Binder mutations against a Paniceae reverse transcriptase zinc-binding domain-containing protein

The target is a reverse transcriptase zinc-binding domain-containing protein from Paniceae.

Target sequence: MEDIGHIFVSCPRAREVWRRLGILPGMEICTYPWLVGRSLGLPSSTHMDVVLLILWHIWKARNAAIFDKHVMSSADVLRRTTQDMDSWRCRYKRYAEEWDVWRGYIAGCI

Starting minibinder sequence: NSMRILLKFMALFAKQFYLEYPERFSSQDEAVEDAIDAFRLAAIDDGVYSKEAEKELRELLEKAVREAYEELKRRQ

Backbone model:
């Protein structure tokens, strides 16, 4: 049985990602995932898109460990997140400076 | 499977995004399509795209965005 709290909060893979980002999420992420990382004081205009991308890569790391028997480090998760931020940047041209602030922060946590 | 969990998160994000930034979309349909475009980009790049997943996500998004729209109307 799949559990949102385990995948994104309590799993050691997820906990290390959040620790590198300076975030300590609780079980509220299961209901209010957009609140994750608001305390960082980073640009709000792109906050939800970036947090969703981080969650996407945590999910991918879980799948790699379970189905491909490939363990991704928390640094790898963040590095792949920044790679996707580079690929996706054209979607966020109106908020490019804000997007780049988030990208720089995450890169600094690798 | 765990894809459904991620699709539910995408819908929760879309609902909240519409509530906070309704001016960024000219219609509910535009908000739904924007989220679908983001899903396609991520899922195709990562080799996990399926039409079934997109269809499920669209249903979740339509419900979520409609709920946000109705909430905004109640606030007026």
């Amino acid at each position: 049985m799949e559990d949102i709290g385990h995948i994104f909060v309590s799993c050691p893979r997820a906990r290390e990602v959040w620790r590198r980002l300076g975030i300590l999420p609780g079980m509220e992420i299961c209901t209010y995932p957009w609140l994750v990382g608001r305390s960082l004081g980073l640009p709000s205009s792109t906050h939800m898109d970036v947090v969703l991308l981080i969650l996407w890569h945590i999910w991918k790391a879980r799948n790699a460990a379970i189905f491909d028997k490939h363990v991704m480090s928390s640094a790898d998760v963040l590095r792949r997140t920044t790679q996707d931020m580079d690929s996706w940047r054209c979607r966020y041209k109106r908020y490019a400076e804000e997007w780049d602030v988030w990208r720089g922060y995450i890169a600094g946590c690798i | 499977n765990s894809m459904r969990i991620l699709l539910k998160f995408m819908a929760l994000f879309a609902k909240q995004f519409y509530l906070e930034y309704p001016e960024r979309f000219s219609s509910q349909d535009e908000a739904v399509e924007d989220a679908i475009d983001a899903f396609r980009l991520a899922a195709i790049d990562d080799g996990v795209y399926s039409k079934e997943a997109e269809k499920e996500l669209r249903e979740l998004l339509e419900k979520a965005v409609r709920e946000a729209y109705e909430e905004l109307k109640r606030r007026q």

All structures and outcomes here are computed rather than measured, and real binding may differ.

1. When L6Q is introduced into the binder, the predicted complex is weaker. In the parent sequence, meaning the best design so far, L6 on helix 1 rests against target W56 and W59. Glutamine cannot be placed reliably, so its contacts are unknown, but a polar amide plausibly suits these aromatic rings less well than leucine does. The mutation is dropped.

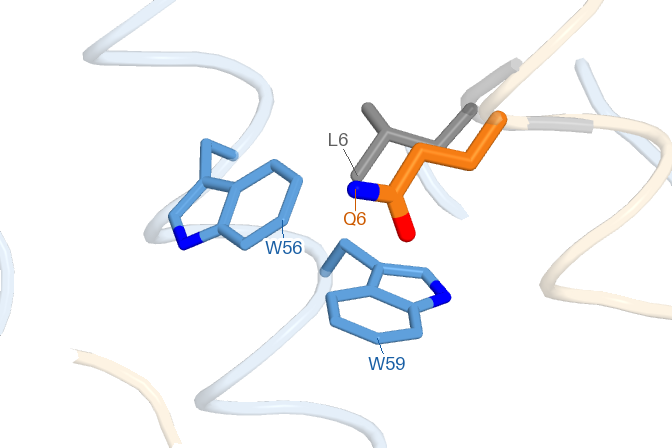
L6Q overlaid on the parent's pose beside target W56 and W59, with the old side chain gray, the new one orange and target residues blue. Only one of the repeated predictions is pictured each time, with dashes for its possible hydrogen bonds; the description keeps to bonds found in a majority of the models.

2. With L6M, predicted binding goes up. Methionine keeps the contacts with target W56 and W59 and also reaches target F8. Its unbranched, flexible side chain may settle among the rings more easily while keeping the position hydrophobic. L6M joins the parent sequence.

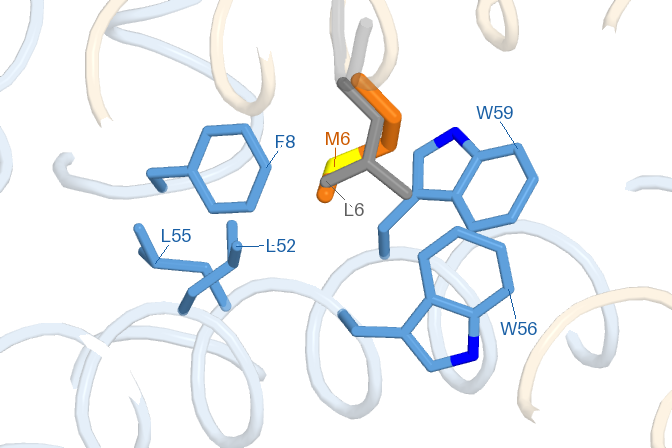
L6M with target F8, L52, L55, W56 and W59.

3. R66Q is probably a neutral change, according to the prediction. Position 66 lies on binder helix 3, where neither arginine nor glutamine makes a lasting contact with the target, which likely explains why losing the charge matters little. R66 stays.

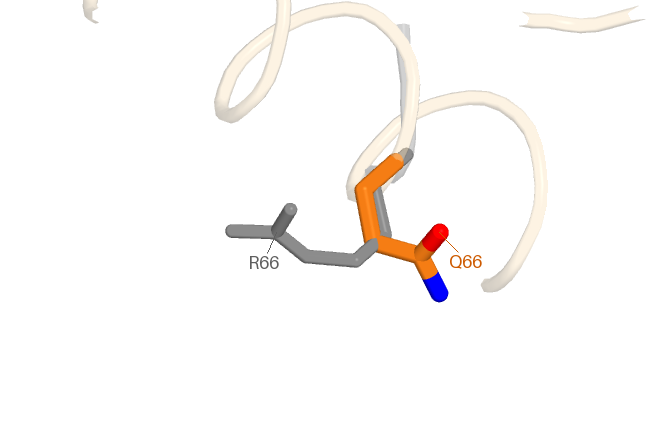
R66Q, with no target residue near enough to be drawn.

4. Following F9I, the modelled complex is far more stable. On binder helix 1, F9 touches target I4, F8 and P33, whereas isoleucine keeps only I4 and F8. Nearby, binder I5 gains target E2, D3 and I7. Binder M6 loses target F8 and binder M10 loses target L52, while binder D45 no longer sits near the similarly charged target D84. The smaller side chain may let the start of the helix seat better. F9I is carried forward.

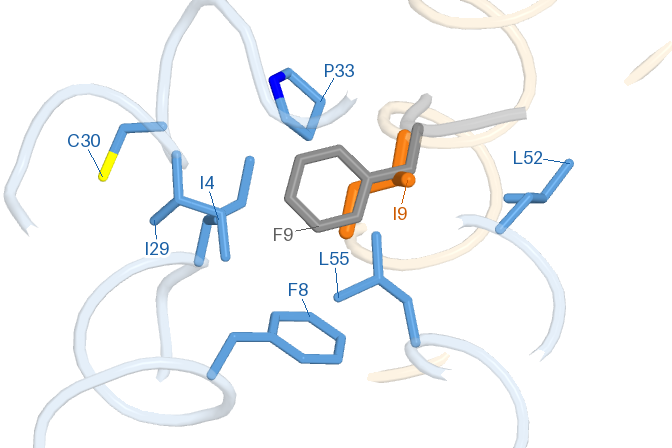
F9I among target residues including I4, F8 and P33.

5. Taken on its own, M6F appears to strongly disfavor binding in the model. Binder M6 now lies against target L55, W56 and W59. Phenylalanine keeps these and adds target F8 and L52, but binder F39 loses target W56. A rigid ring probably crowds a site that flexible methionine fits, so touching more residues need not mean fitting better. M6 stays.

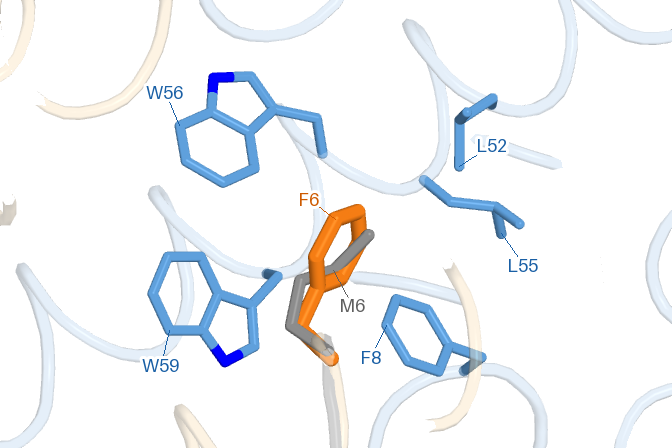
M6F with target F8, L52, L55, W56 and W59.

6. The grip of the S2H variant on the target is predicted to loosen. At the start of binder helix 1, S2 hydrogen-bonds to target W59 and N63. Histidine keeps the backbone bond to W59 but trades the side-chain bonds for one to target R62 and packing against target F67. Binder I5 also loses target E2 and I4. Small serine seems better suited to this spot, and it is retained.

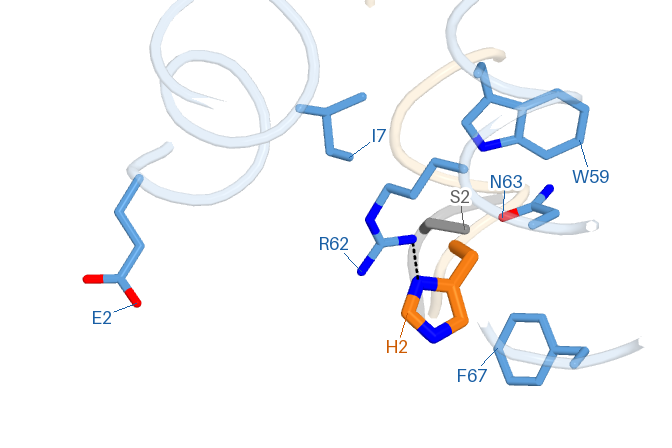
S2H with target residues including W59, R62, N63 and F67.

7. When F13N is introduced, the computed complex is far weaker. F13, on binder helix 1, fills a hydrophobic pocket formed by target P33, W34, M48, V51, L52 and L55. Asparagine only grazes part of that lining. Being short and polar, it presumably leaves the pocket poorly filled, and new packing by binder I9 and M10 does not compensate. F13 stays.

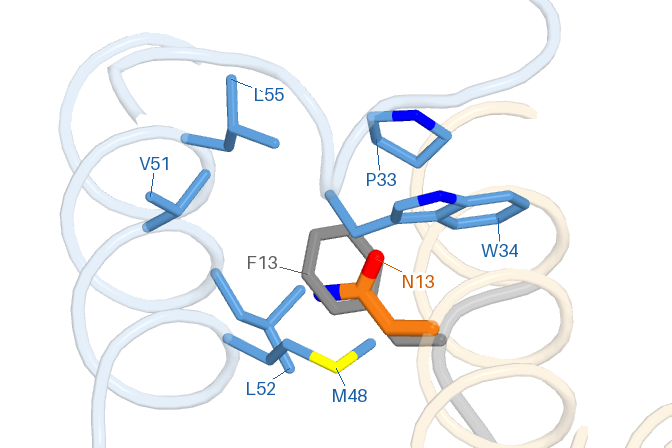
F13N with target P33, W34, M48, V51, L52 and L55.

8. With D34L, expected binding goes down. D34 on binder helix 2 forms a salt bridge with target R91, while leucine finds no steady partner. Losing the attraction between carboxylate and arginine is the likely cost. The parent sequence keeps D34.

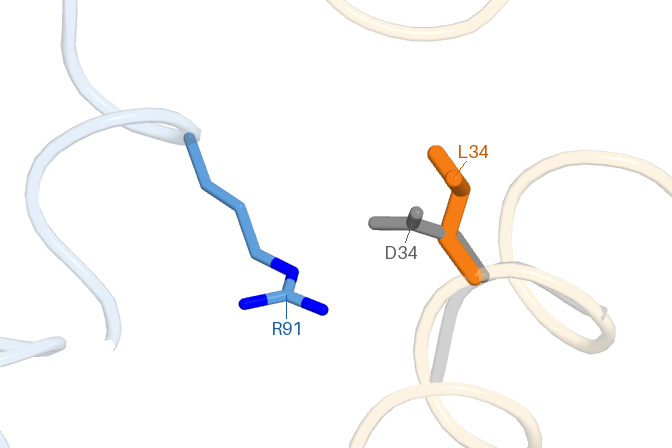
D34L beside target R91.

9. Y21F reads as a probably neutral mutation in the model. In the loop after binder helix 1, Y21 touches target M48 and hydrogen-bonds to the backbone of target S44. Phenylalanine lacks the hydroxyl and keeps only the packing, which suggests that this hydrogen bond contributes little. Y21 stays.

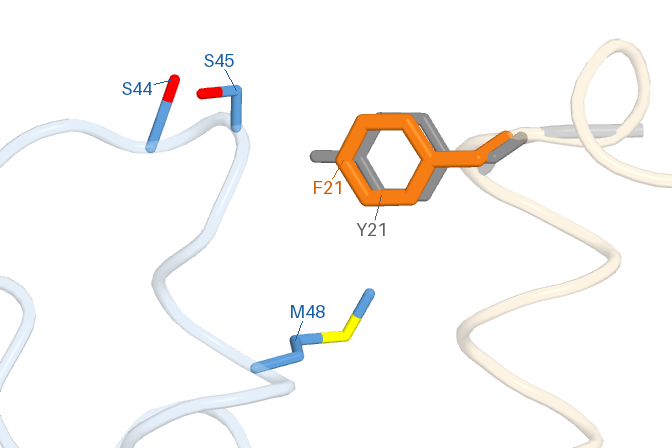
Y21F with target S44, S45 and M48.

10. Following F13D, the predicted complex is far less stable. The ring that fills the target pocket around W34 and L52 is gone, and the variant has no dependable pose from which to read new contacts. Burying a charge among nonpolar groups is generally costly, which offers a plausible explanation. The mutation is dropped.

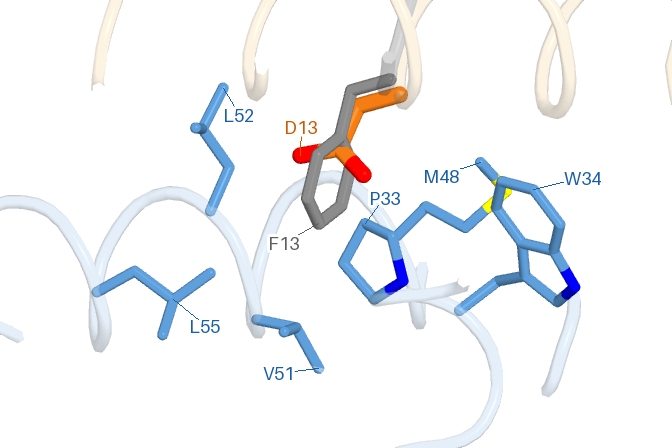
F13D with target P33, W34, M48, V51, L52 and L55.

11. By itself, A42V appears to disfavor binding in the prediction. A42 on binder helix 2 sits against target W56, and valine touches target W88 as well. Other contacts shift: binder M10 and L41 gain packing, but binder V48 loses target W59 and binder D45 approaches the acidic target D84. The branched side chain may be too bulky for so close an approach. A42 stays.

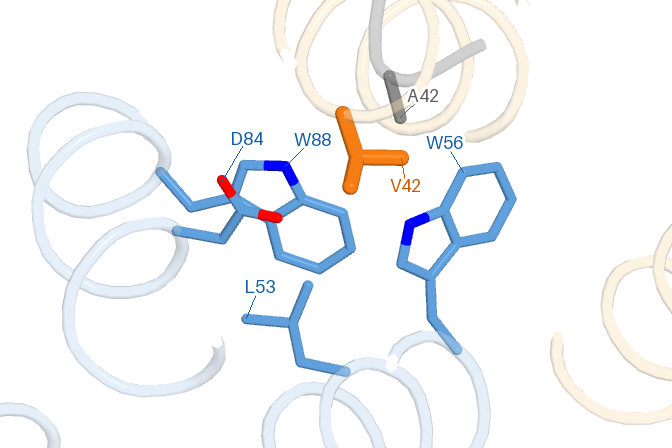
A42V with target L53, W56, D84 and W88.

12. The modelled grip of the D34P variant loosens. Proline only brushes target R91, where aspartate makes a salt bridge, and binder V48 loses target W56. Proline may also disturb helix 2, but since leucine fares worse too, the missing charge is the simplest shared explanation. D34 is retained.

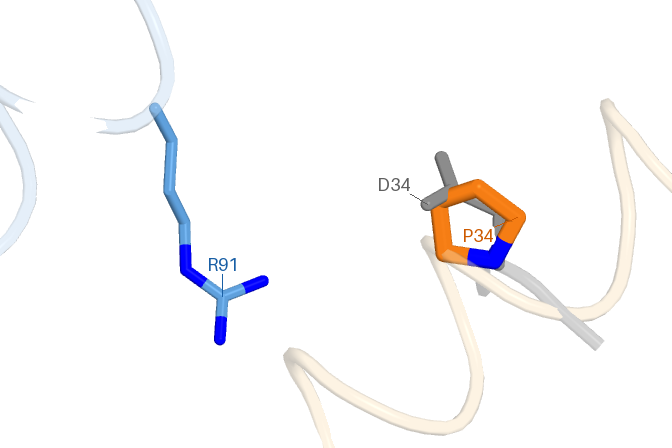
D34P beside target R91.

13. When E20N is introduced, the complex is expected to be far weaker. E20, at the end of binder helix 1, lies along target M48. The shorter asparagine hardly reaches it, and binder Y21 loses its M48 contact too. Reduced reach may contribute, as may the loss of negative charge. E20 stays.

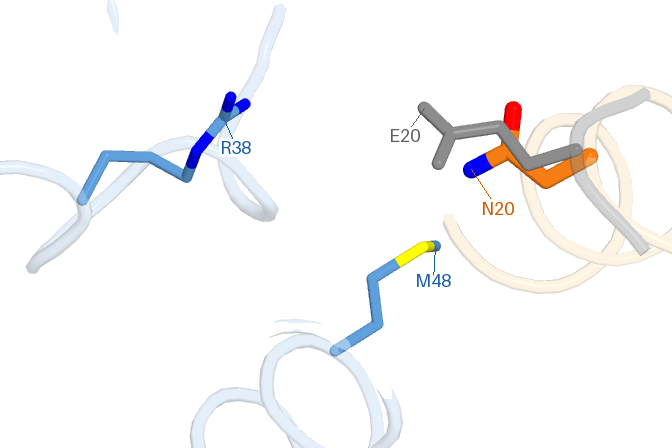
E20N with target R38 and M48.

14. With E20K, predicted binding falls sharply. Lysine still touches target M48, although binder Q16 loses M48 and binder F39 loses target W56. Length alone therefore seems insufficient. Both replacements remove an acid near target R38, which forms a salt bridge with E20 in the starting design. That bridge is not seen in the current parent sequence, so the charge explanation is tentative. The mutation is dropped.

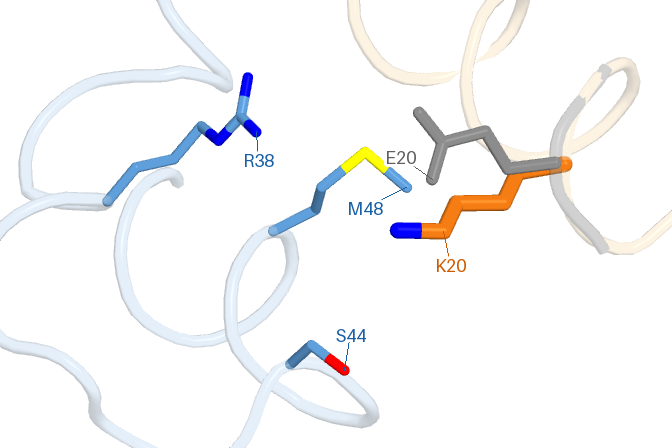
E20K with target R38, S44 and M48.

15. L12M probably makes a better binder, by the model's estimate. L12 on binder helix 1 touches target P33, and methionine keeps that contact while extending to target T31. The longer nonpolar chain likely covers more of this surface without displacing its neighbors. L12M joins the parent sequence.

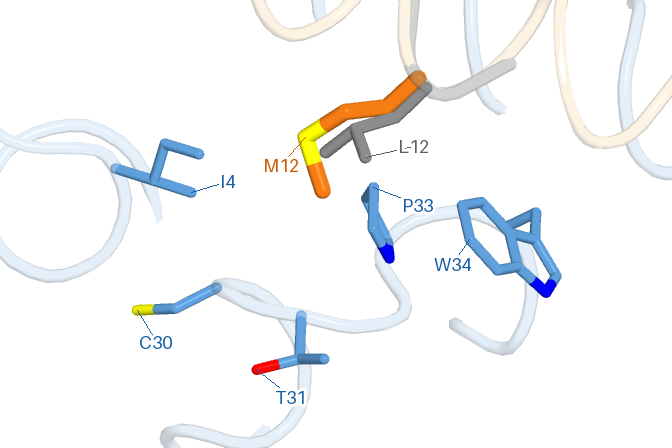
L12M with target I4, C30, T31, P33 and W34.

16. Following R24E, the computed complex is about equally stable. Binder loop residue R24 hydrogen-bonds to the backbone of target S45 and pairs with target D49. Glutamate gives up both and forms a salt bridge with target R94 instead. With partners of either charge within reach, one interaction seems to substitute for another. R24 stays.

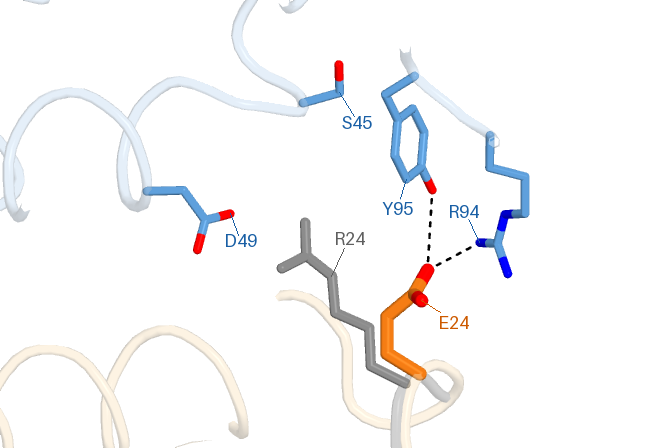
R24E with target S45, D49, R94 and Y95.

17. Taken on its own in the parent sequence that now carries M12, F13D is predicted to strongly disfavor binding. Aspartate loses all the hydrophobic packing of binder F13 and sits near target D49, another negative charge. An unfilled pocket and charge repulsion probably both contribute. F13 is retained.

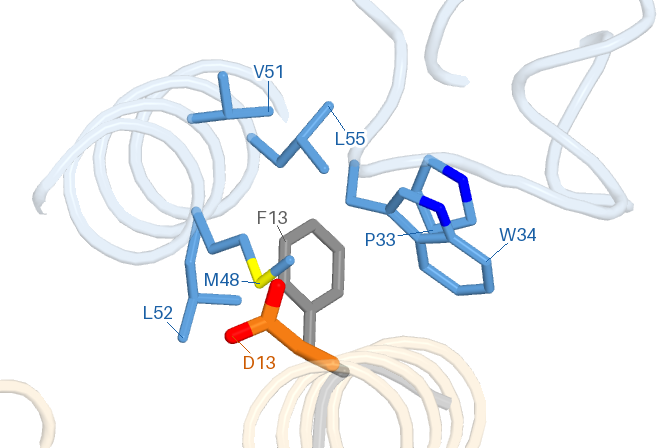
F13D with target P33, W34, M48, V51, L52 and L55.

18. The grip of the F17K variant is expected to tighten. F17 on binder helix 1 rests against target M48 and D49. Lysine keeps the M48 contact and forms a salt bridge with D49, while binder R24 gives up its own D49 bridge and hydrogen-bonds to target Y95. A hydrocarbon stem with a charged tip plausibly suits this mixed surface better than a ring does. F17K is carried forward.

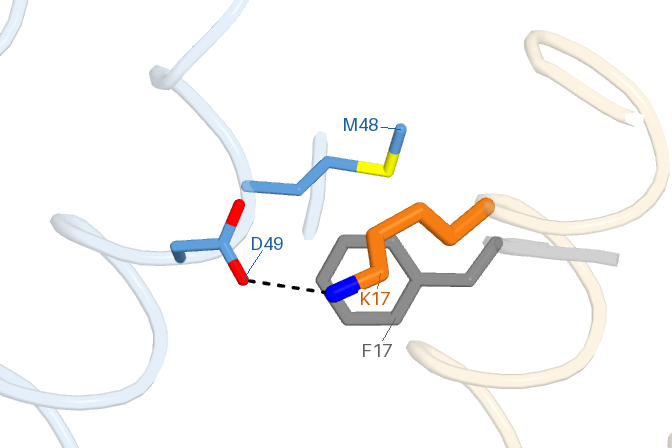
F17K with target M48 and D49.

19. When Q16H is introduced, the predicted complex is about as tight as before. At this helix 1 position, both glutamine and histidine lie against target W34 and M48, so either seems able to cover them. Binder M12 loses target T31 and binder Y21 loses target M48, with no clear net cost. Q16 stays.

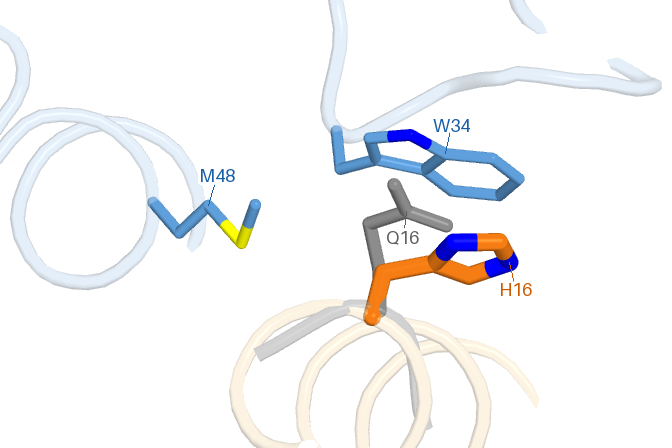
Q16H with target W34 and M48.

The best design in the series carries L6M, F9I, L12M and F17K. It is predicted to bind far better than the starting design, and its interface is modelled with confidence.

Final sequence: NSMRIMLKIMAMFAKQKYLEYPERFSSQDEAVEDAIDAFRLAAIDDGVYSKEAEKELRELLEKAVREAYEELKRRQ

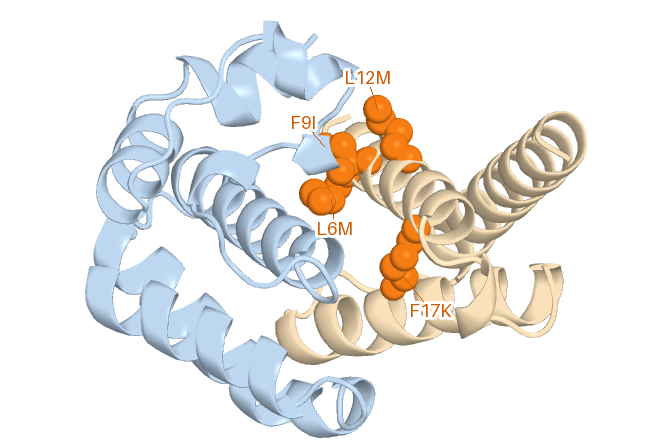
The whole final complex, with the target pale blue, the binder pale orange and side chains that differ from the start as orange spheres.

The predictions favor a binder whose helix 1 presents hydrophobic side chains of well-matched size. Phenylalanine at 13 fills the target pocket around W34 and L52, methionine at 6 fits against target W56 and W59, isoleucine at 9 meets target I4 and F8, and methionine at 12 reaches target T31. Small residues are preferred at binder positions 2, where serine makes hydrogen bonds, and 42, where alanine sits close to target W56.

Around this core, the predictions favor lysine at 17 facing target D49, aspartate at 34 facing target R91, and glutamate at 20 beside target M48. Binder positions 16, 21, 24 and 66 each tolerate the one replacement tried. The changes to avoid, on these predictions, are a polar or acidic residue at 13, glutamine at 6, phenylalanine at 6 or 9, added bulk at 2 or 42, and loss of the acid at 20 or 34.